Interviewer: This site on the Mth938-like domain-containing protein is built mostly from loops, where aromatic rings lie among charged and polar groups. A binder has to cover those rings while satisfying the polar groups that it takes out of water. We start from a helical minibinder of 64 residues.

The target sequence is: MIDSYTFGRIVIDGETYTNDVIIFPNRVKDNWWRKEGHILNPEDLKEVSEESPEVLIVGKGANGRLTVPPETRDYIESQGVDLIVEKSDKATETYNEIKDKKKVVAAFHLTC

The starting binder is: QHFTRRELERMREEAMERFQRREAGLRRAGEETGDLAAAEAAVVRLQDRYGPLDWEFRRRLHAQ

Designer: All the structures and outcomes we discuss are computed predictions, not measurements. Each mutant is compared with the baseline, meaning the best design so far.

Interviewer: Does changing the binder's Tyr50 to Glu damage predicted binding?

Designer: It does; predicted binding suffers badly. Tyr50, on helix 2, rests against the target's Phe7, and with Glu the binder has no reliable placement. A carboxylate is probably a poor replacement for a ring beside that nonpolar side chain. Tyr stays.

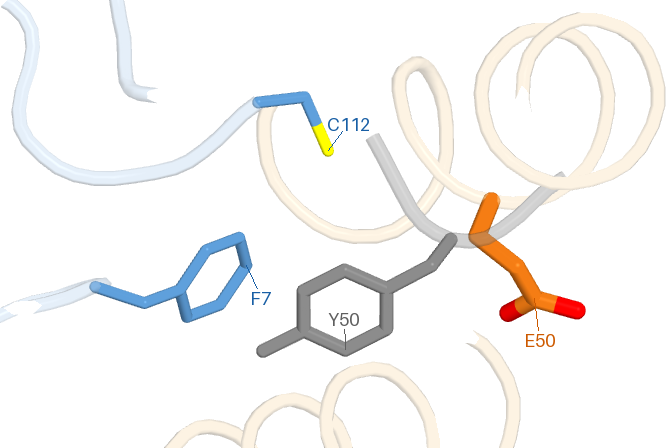
Tyr50 to Glu beside target Phe7 and Cys112, with the old side chain in gray, the new one in orange and target residues in blue. Only one of the repeated predictions is pictured each time, with dashes for its possible hydrogen bonds; the description keeps to bonds found in a majority of the models.

Interviewer: True or false: combining Met16 to His, Asp48 to Gln and Trp55 to Ala strengthens modelled binding.

Designer: False; modelled binding gets far weaker, with no dependable pose. In the baseline, Met16 lies against target Phe7 and Gly8, Asp48 forms a salt bridge with target Arg65, and Trp55 covers target Trp33, Arg34 and Gly37. The mutant gives up both a charge and nonpolar surface, so no single substitution can be blamed.

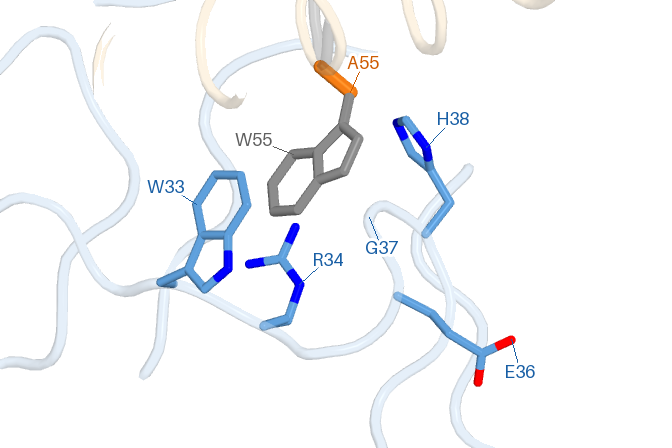
Trp55 to Ala, overlaid on the baseline pose near target Trp33, Arg34 and Gly37.

Interviewer: With Gln47 to Tyr, Arg58 to His and His62 to Met, is predicted binding stronger or weaker?

Designer: Much weaker in the prediction, and the placement is uncertain. Gln47 hydrogen-bonds to target Asn63 and Arg65, and His62 leans on target Trp33. Arg58 pairs with target Asp20 and hydrogen-bonds to Asn31 and the Trp32 backbone. A shorter, mostly neutral His is unlikely to reproduce that network, though the other substitutions may matter too.

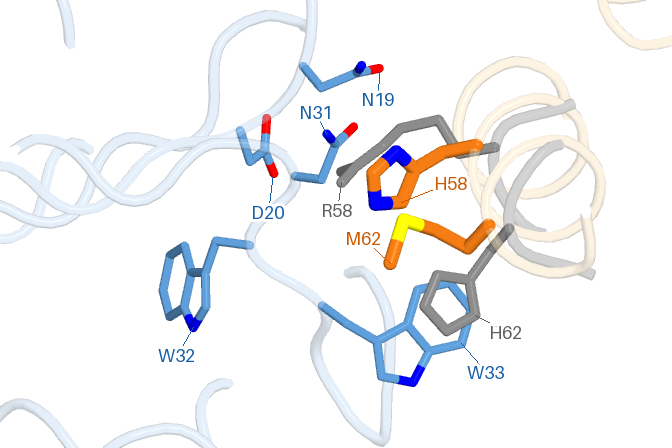
Arg58 to His and His62 to Met, with target Asp20, Asn31, Trp32 and Trp33.

Interviewer: What is the expected outcome of His62 to Thr relative to the baseline?

Designer: Binding is expected to be severely impaired, and no clear pose emerges. The His62 ring, near the end of helix 2, packs against target Trp33. The short, branched Thr probably cannot offer the same reach or flat face.

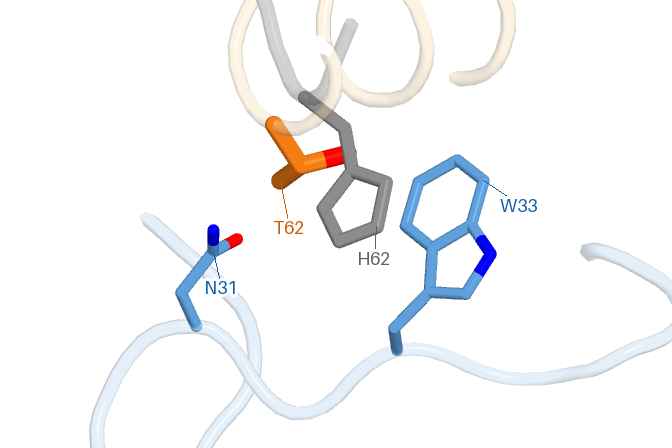
His62 to Thr, overlaid on the baseline pose beside target Asn31 and Trp33.

Interviewer: Assess whether Arg59 to Asp damages computed binding.

Designer: It does; computed binding suffers greatly, leaving the pose unresolved. Arg59 also lies against target Trp33, a reminder that arginine can serve as a packing residue. Asp is much shorter and reverses the charge, and either change could disfavor contact with an indole ring.

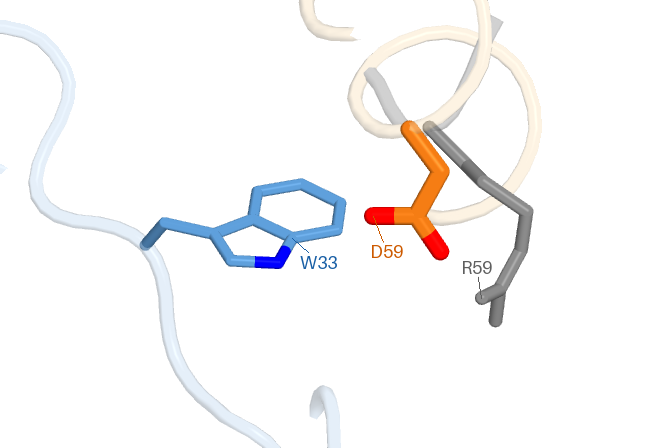
Arg59 to Asp, overlaid on the baseline pose next to target Trp33.

Interviewer: True or false: Asp54 to Ser strengthens predicted binding.

Designer: False; predicted binding gets far weaker, and the binder cannot be placed reliably. Asp54, on helix 2, only grazes target Thr111, so its contacts don't explain a loss this large.

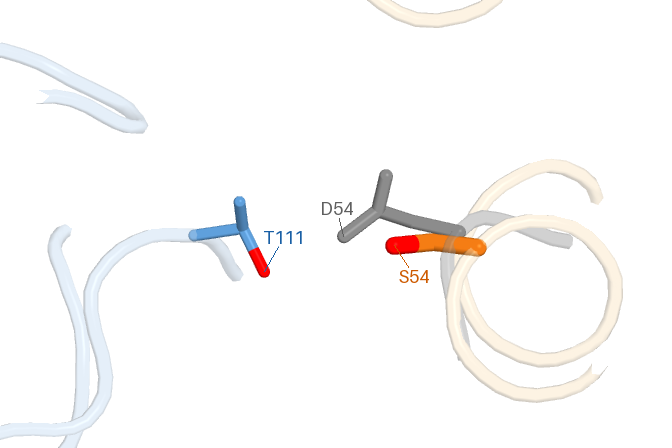
Asp54 to Ser beside target Thr111.

Interviewer: Take Arg12 to Ala, Gly51 to Ala and Arg58 to Ala together. Is modelled binding stronger or weaker?

Designer: Far weaker as modelled, with no settled pose. Arg12, on helix 1, hydrogen-bonds to target Asn19 and the Thr18 backbone, while Gly51 just brushes target His38 and Cys112. Alanine side chains can make neither those hydrogen bonds nor Arg58's salt bridge to target Asp20. That is a plausible cause, but the effects aren't separated.

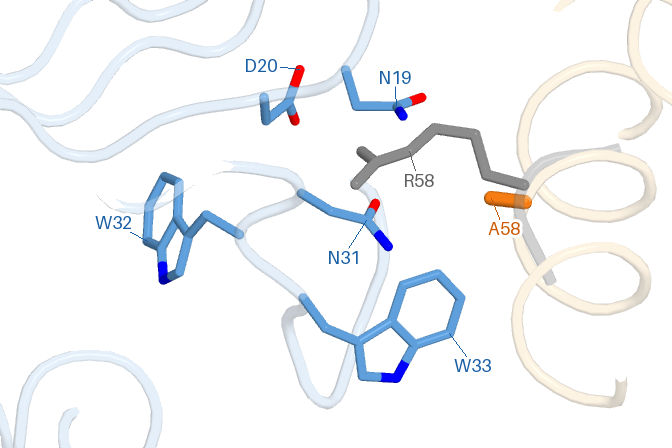
Arg58 to Ala, overlaid on the baseline pose among target Asn19, Asp20, Asn31 and Trp32.

Interviewer: Report the expected outcome of Arg12 to Tyr, Asp48 to Tyr and His62 to Asn.

Designer: Expected binding is heavily impaired, and the new contacts can't be trusted. The mutant replaces the binder's hydrogen-bond donor to target Thr18 and Asn19, its charge partner for Arg65 and a ring that meets Trp33. Any of these could contribute.

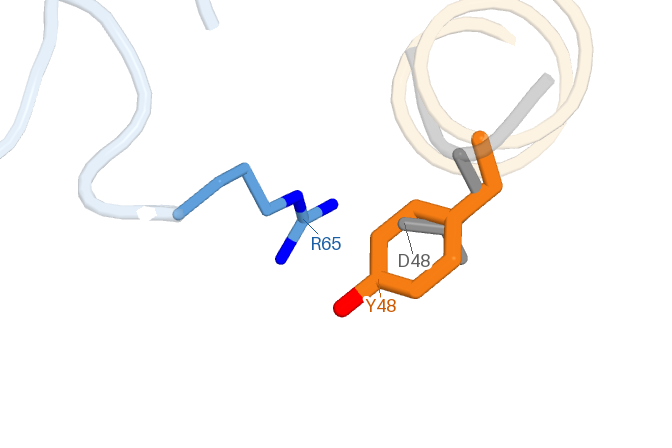
Asp48 to Tyr, overlaid on the baseline pose beside target Arg65.

Interviewer: Does Arg12 to Pro damage predicted binding?

Designer: It does; predicted binding drops sharply, with no convincing pose. Pro cannot donate Arg12's hydrogen bonds to target Thr18 and Asn19. It also lacks a backbone NH and may distort helix 1. The starting design remains the baseline.

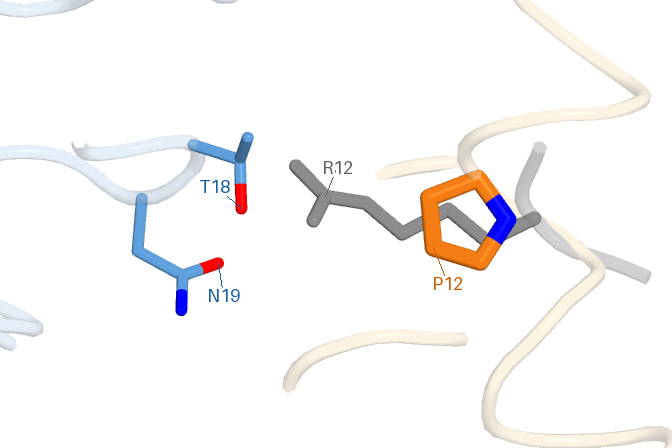
Arg12 to Pro, overlaid on the baseline pose near target Thr18 and Asn19.

Interviewer: True or false: Tyr50 to Trp strengthens computed binding.

Designer: True, computed binding improves, and this mutant becomes the baseline. Trp50 meets target Phe7 as Tyr did, and its broader ring may cover it better. The gain comes even though binder Gln47 stops packing against target Asn63 and binder Arg58 loses its hydrogen bond to target Asn31.

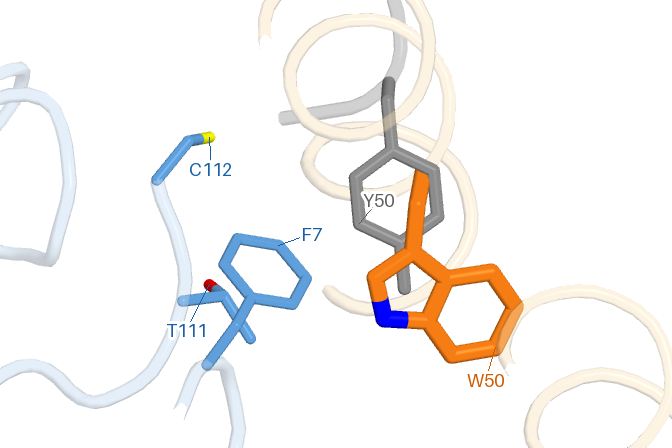
Tyr50 to Trp, with target Phe7, Thr111 and Cys112.

Interviewer: Pick the word for predicted binding after Met16 to Phe, Asp48 to Tyr and Trp55 to Tyr: stronger or weaker?

Designer: Stronger, by prediction, so all three carry forward. Met16 has no steady contact in the Trp50 design, whereas Phe16 reaches target Phe7 and Arg9. Tyr48 trades the salt bridge for packing against target Asn63, Arg65 and Cys112. Tyr55 keeps target Trp33 but lets go of Arg34 and Gly37. The added packing may outweigh the losses, though the credit belongs to the set.

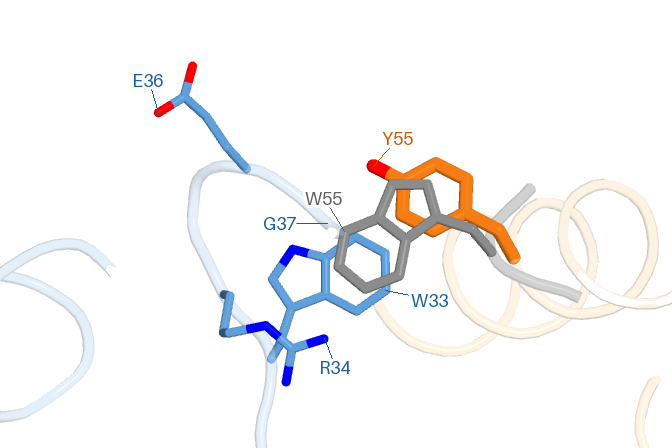
Trp55 to Tyr near target Trp33, Arg34, Glu36 and Gly37.

Interviewer: What is expected from Tyr48 to Asp, Trp50 to His and Tyr55 to Trp, relative to that baseline?

Designer: Binding is expected to improve, making this the new baseline, with Phe16 retained. Asp48 regains the salt bridge to target Arg65, Trp55 again spans target Trp33, Arg34 and Gly37, and His50 keeps a ring on target Phe7. Elsewhere, binder Val44 now meets target Asn63, and binder Arg58 packs against target Asn19 and recovers its hydrogen bond to Asn31. The restored contacts may explain the gain; it doesn't show that His itself beats Trp.

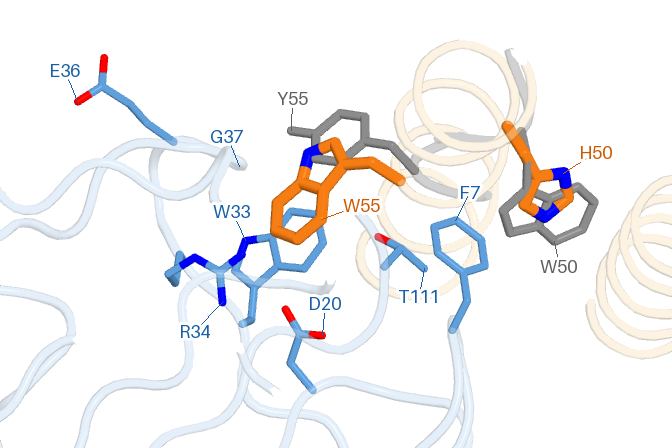
Tyr55 to Trp and Trp50 to His, with target Phe7, Trp33, Arg34 and Gly37.

Interviewer: Assess whether Arg12 to Lys, Phe19 to Leu and Arg59 to His together damage modelled binding.

Designer: They do; modelled binding suffers severely, and the pose becomes uncertain. Lys keeps the charge but lacks the guanidinium group of Arg12, which bonds to target Thr18 and Asn19. Leu removes a ring from beside target Phe7, and His has less reach toward target Trp33. Shape may matter as much as chemical class here, though the individual costs are unknown.

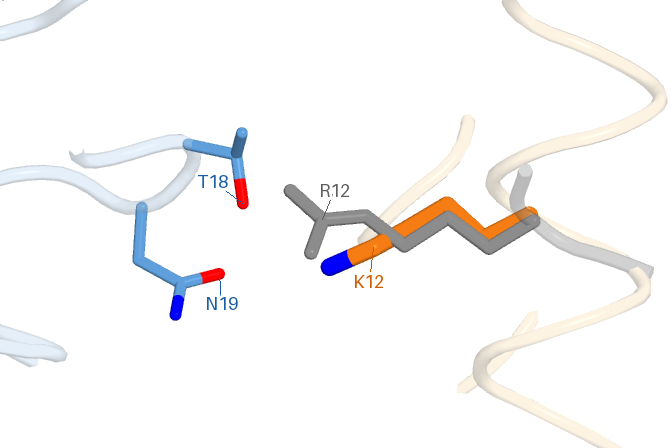
Arg12 to Lys, overlaid on the baseline pose beside target Thr18 and Asn19.

Interviewer: True or false: the mutant with Glu14 to Arg, Asp48 to Glu and Arg59 to Lys is predicted to bind more strongly.

Designer: False; predicted binding gets weaker. Binder position 14 makes no steady contact either way. Glu48 keeps the salt bridge to target Arg65 and adds packing against Cys112, Lys59 stays on target Trp33, and binder His62 gains a hydrogen bond to that residue. However, Val44 loses target Asn63 and Trp55 loses target Arg34, which suggests a shifted fit. The baseline stands.

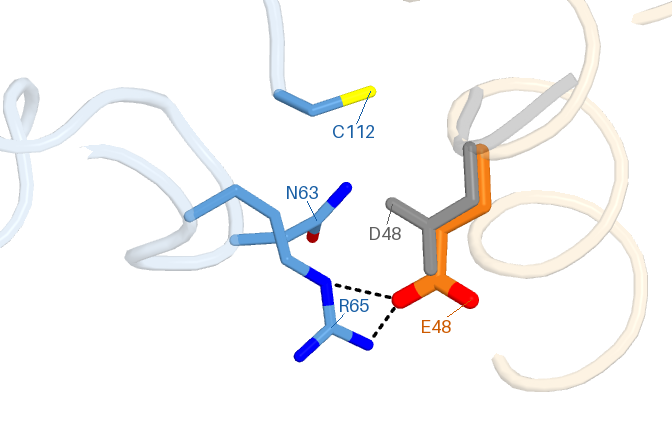
Asp48 to Glu among target Asn63, Arg65 and Cys112.

Interviewer: For Pro52 to Ala, is computed binding stronger or weaker?

Designer: Neither; computed binding is about equal, and Pro stays. Pro52, on helix 2, only skims target Cys112, and Ala makes no lasting contact. Binder Arg58 also stops packing against target Asn19, apparently at little cost.

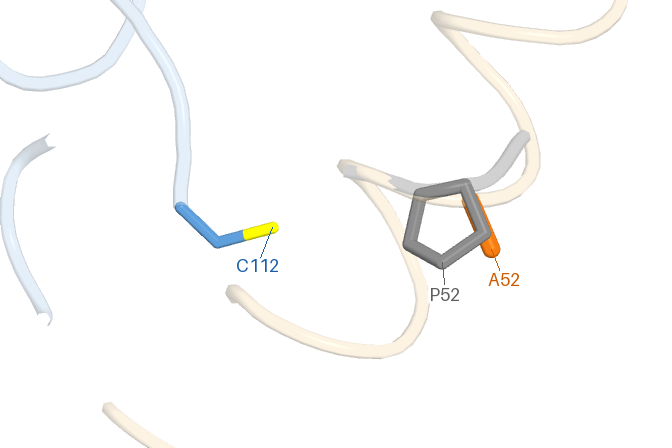
Pro52 to Ala beside target Cys112.

Interviewer: Report the expected outcome of Gln47 to Tyr on its own.

Designer: Expected binding is greatly impaired, with no reliable placement. In this baseline, Gln47 lies against target Phe7 and hydrogen-bonds to Asn63. A slim, flexible amide side chain can do both jobs, whereas a rigid phenol may be too bulky for the space.

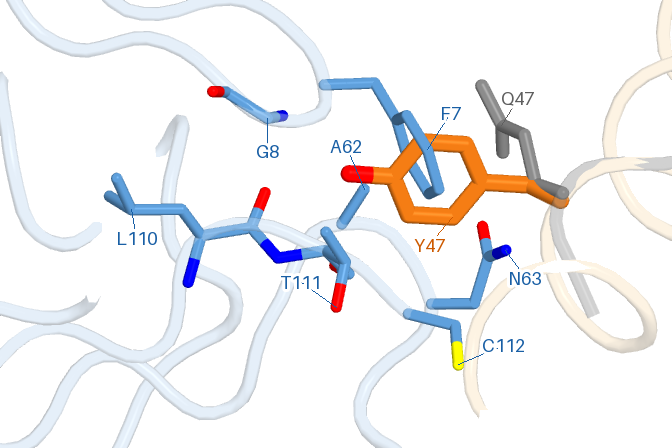
Gln47 to Tyr, overlaid on the baseline pose near target Phe7, Asn63 and Cys112.

Interviewer: Does Asp48 to Tyr, alone, damage predicted binding?

Designer: It does; predicted binding suffers badly and the pose is unresolved. Tyr removes the charge that pairs with target Arg65. Yet Tyr48 belongs to an improved mutant when Trp50 and Tyr55 accompany it. Perhaps its packing can replace the salt bridge only with suitable neighbors. With His50 and Trp55, Asp stays.

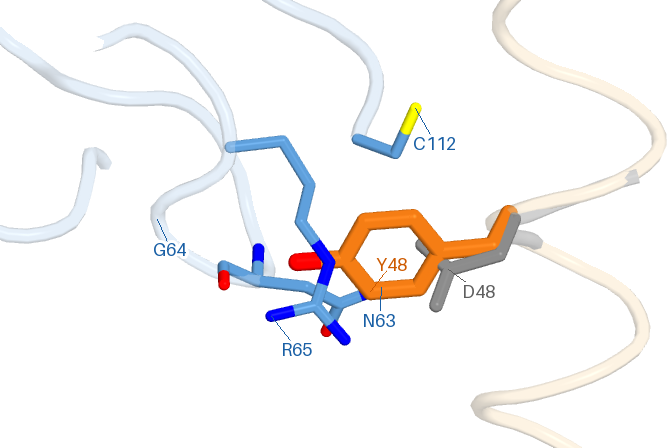
Asp48 to Tyr, overlaid on the baseline pose with target Asn63, Gly64, Arg65 and Cys112.

Interviewer: True or false: combining Arg12 to Thr, Gln47 to Tyr and Asp48 to Tyr strengthens modelled binding.

Designer: False; modelled binding gets far weaker, without a credible pose. Each tyrosine is already unfavorable alone on this baseline, replacing a polar partner of target Asn63 or Arg65. Thr12 is probably too short to reach target Thr18 and Asn19, but its own cost is hidden.

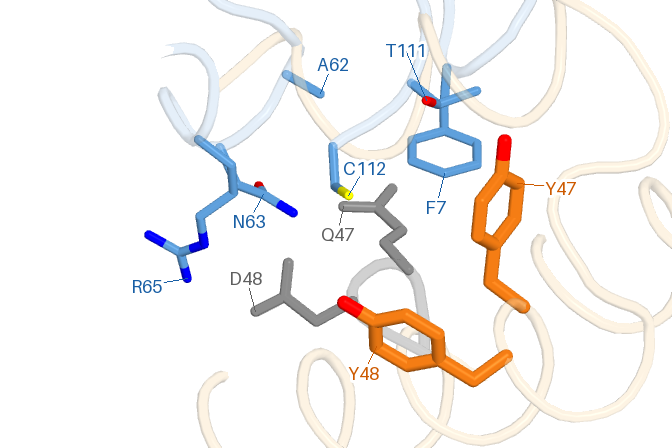
Gln47 to Tyr and Asp48 to Tyr, overlaid on the baseline pose near target Phe7, Asn63 and Arg65.

Interviewer: With Asp48 to Trp, Gly51 to Ile and Trp55 to Ile, is predicted binding stronger or weaker?

Designer: It is predicted to be much weaker. Trp48 rests on target Arg65 without a salt bridge. Ile51 packs against target Phe7 and Cys112, which Gly hardly reaches, while Ile55 leaves the patch around target Trp33 and merely grazes His38. Binder Arg12 gains a hydrogen bond to target Thr18, but Val44 loses target Asn63, and Arg58 no longer packs against target Asn19 and Asp20. The new nonpolar contacts seem not to repay those losses.

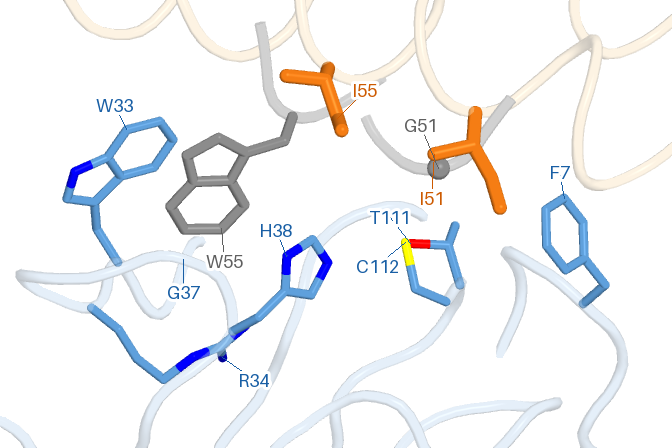
Trp55 to Ile and Gly51 to Ile, with target Phe7, Trp33, His38 and Cys112.

Interviewer: Which design ranks best overall?

Designer: The one that differs from the start by Met16 to Phe and Tyr50 to His. Its predicted binding is far better than the starting design's, and its interface is modelled with confidence.

Its sequence is: QHFTRRELERMREEAFERFQRREAGLRRAGEETGDLAAAEAAVVRLQDRHGPLDWEFRRRLHAQ

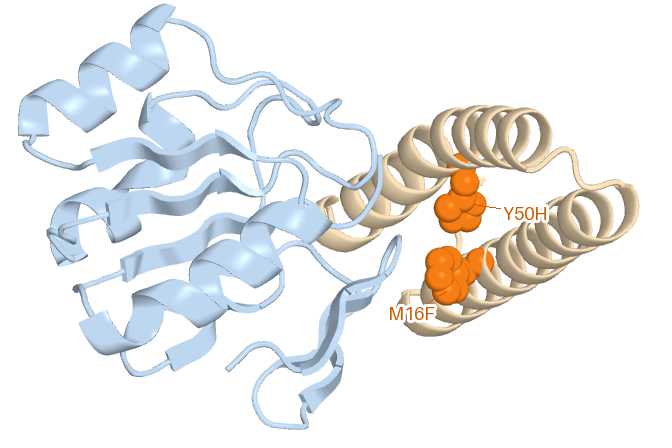
The whole final complex, with the target in pale blue, the binder in pale orange and binder Phe16 and His50 as orange spheres.

Interviewer: So what does this target want from a binder?

Designer: The predictions favor broad side chains around its aromatic residues. Target Phe7 takes binder Phe19 and a ring at position 50, where Tyr, Trp and His all fit, while binder Phe16 covers nearby target Arg9. Target Trp33 takes binder Trp55, Arg59 and His62.

They also favor matched polar partners: Arg12 for target Thr18 and Asn19, Gln47 for target Asn63, Asp48 for target Arg65, and Arg58 for target Asp20, Asn31 and the Trp32 backbone. The case for binder positions 16, 19, 55 and 58 rests on contacts and combined substitutions, so it is less direct.

In the binder, the predictions argue against Glu at 50, Asp at 59, Thr at 62, Pro at 12 and Tyr at 47. They favor keeping Asp54 despite its slight contact, and they accept Tyr at 48 only alongside Phe16, Trp50 and Tyr55, so a substitution there is best judged together with its neighbors.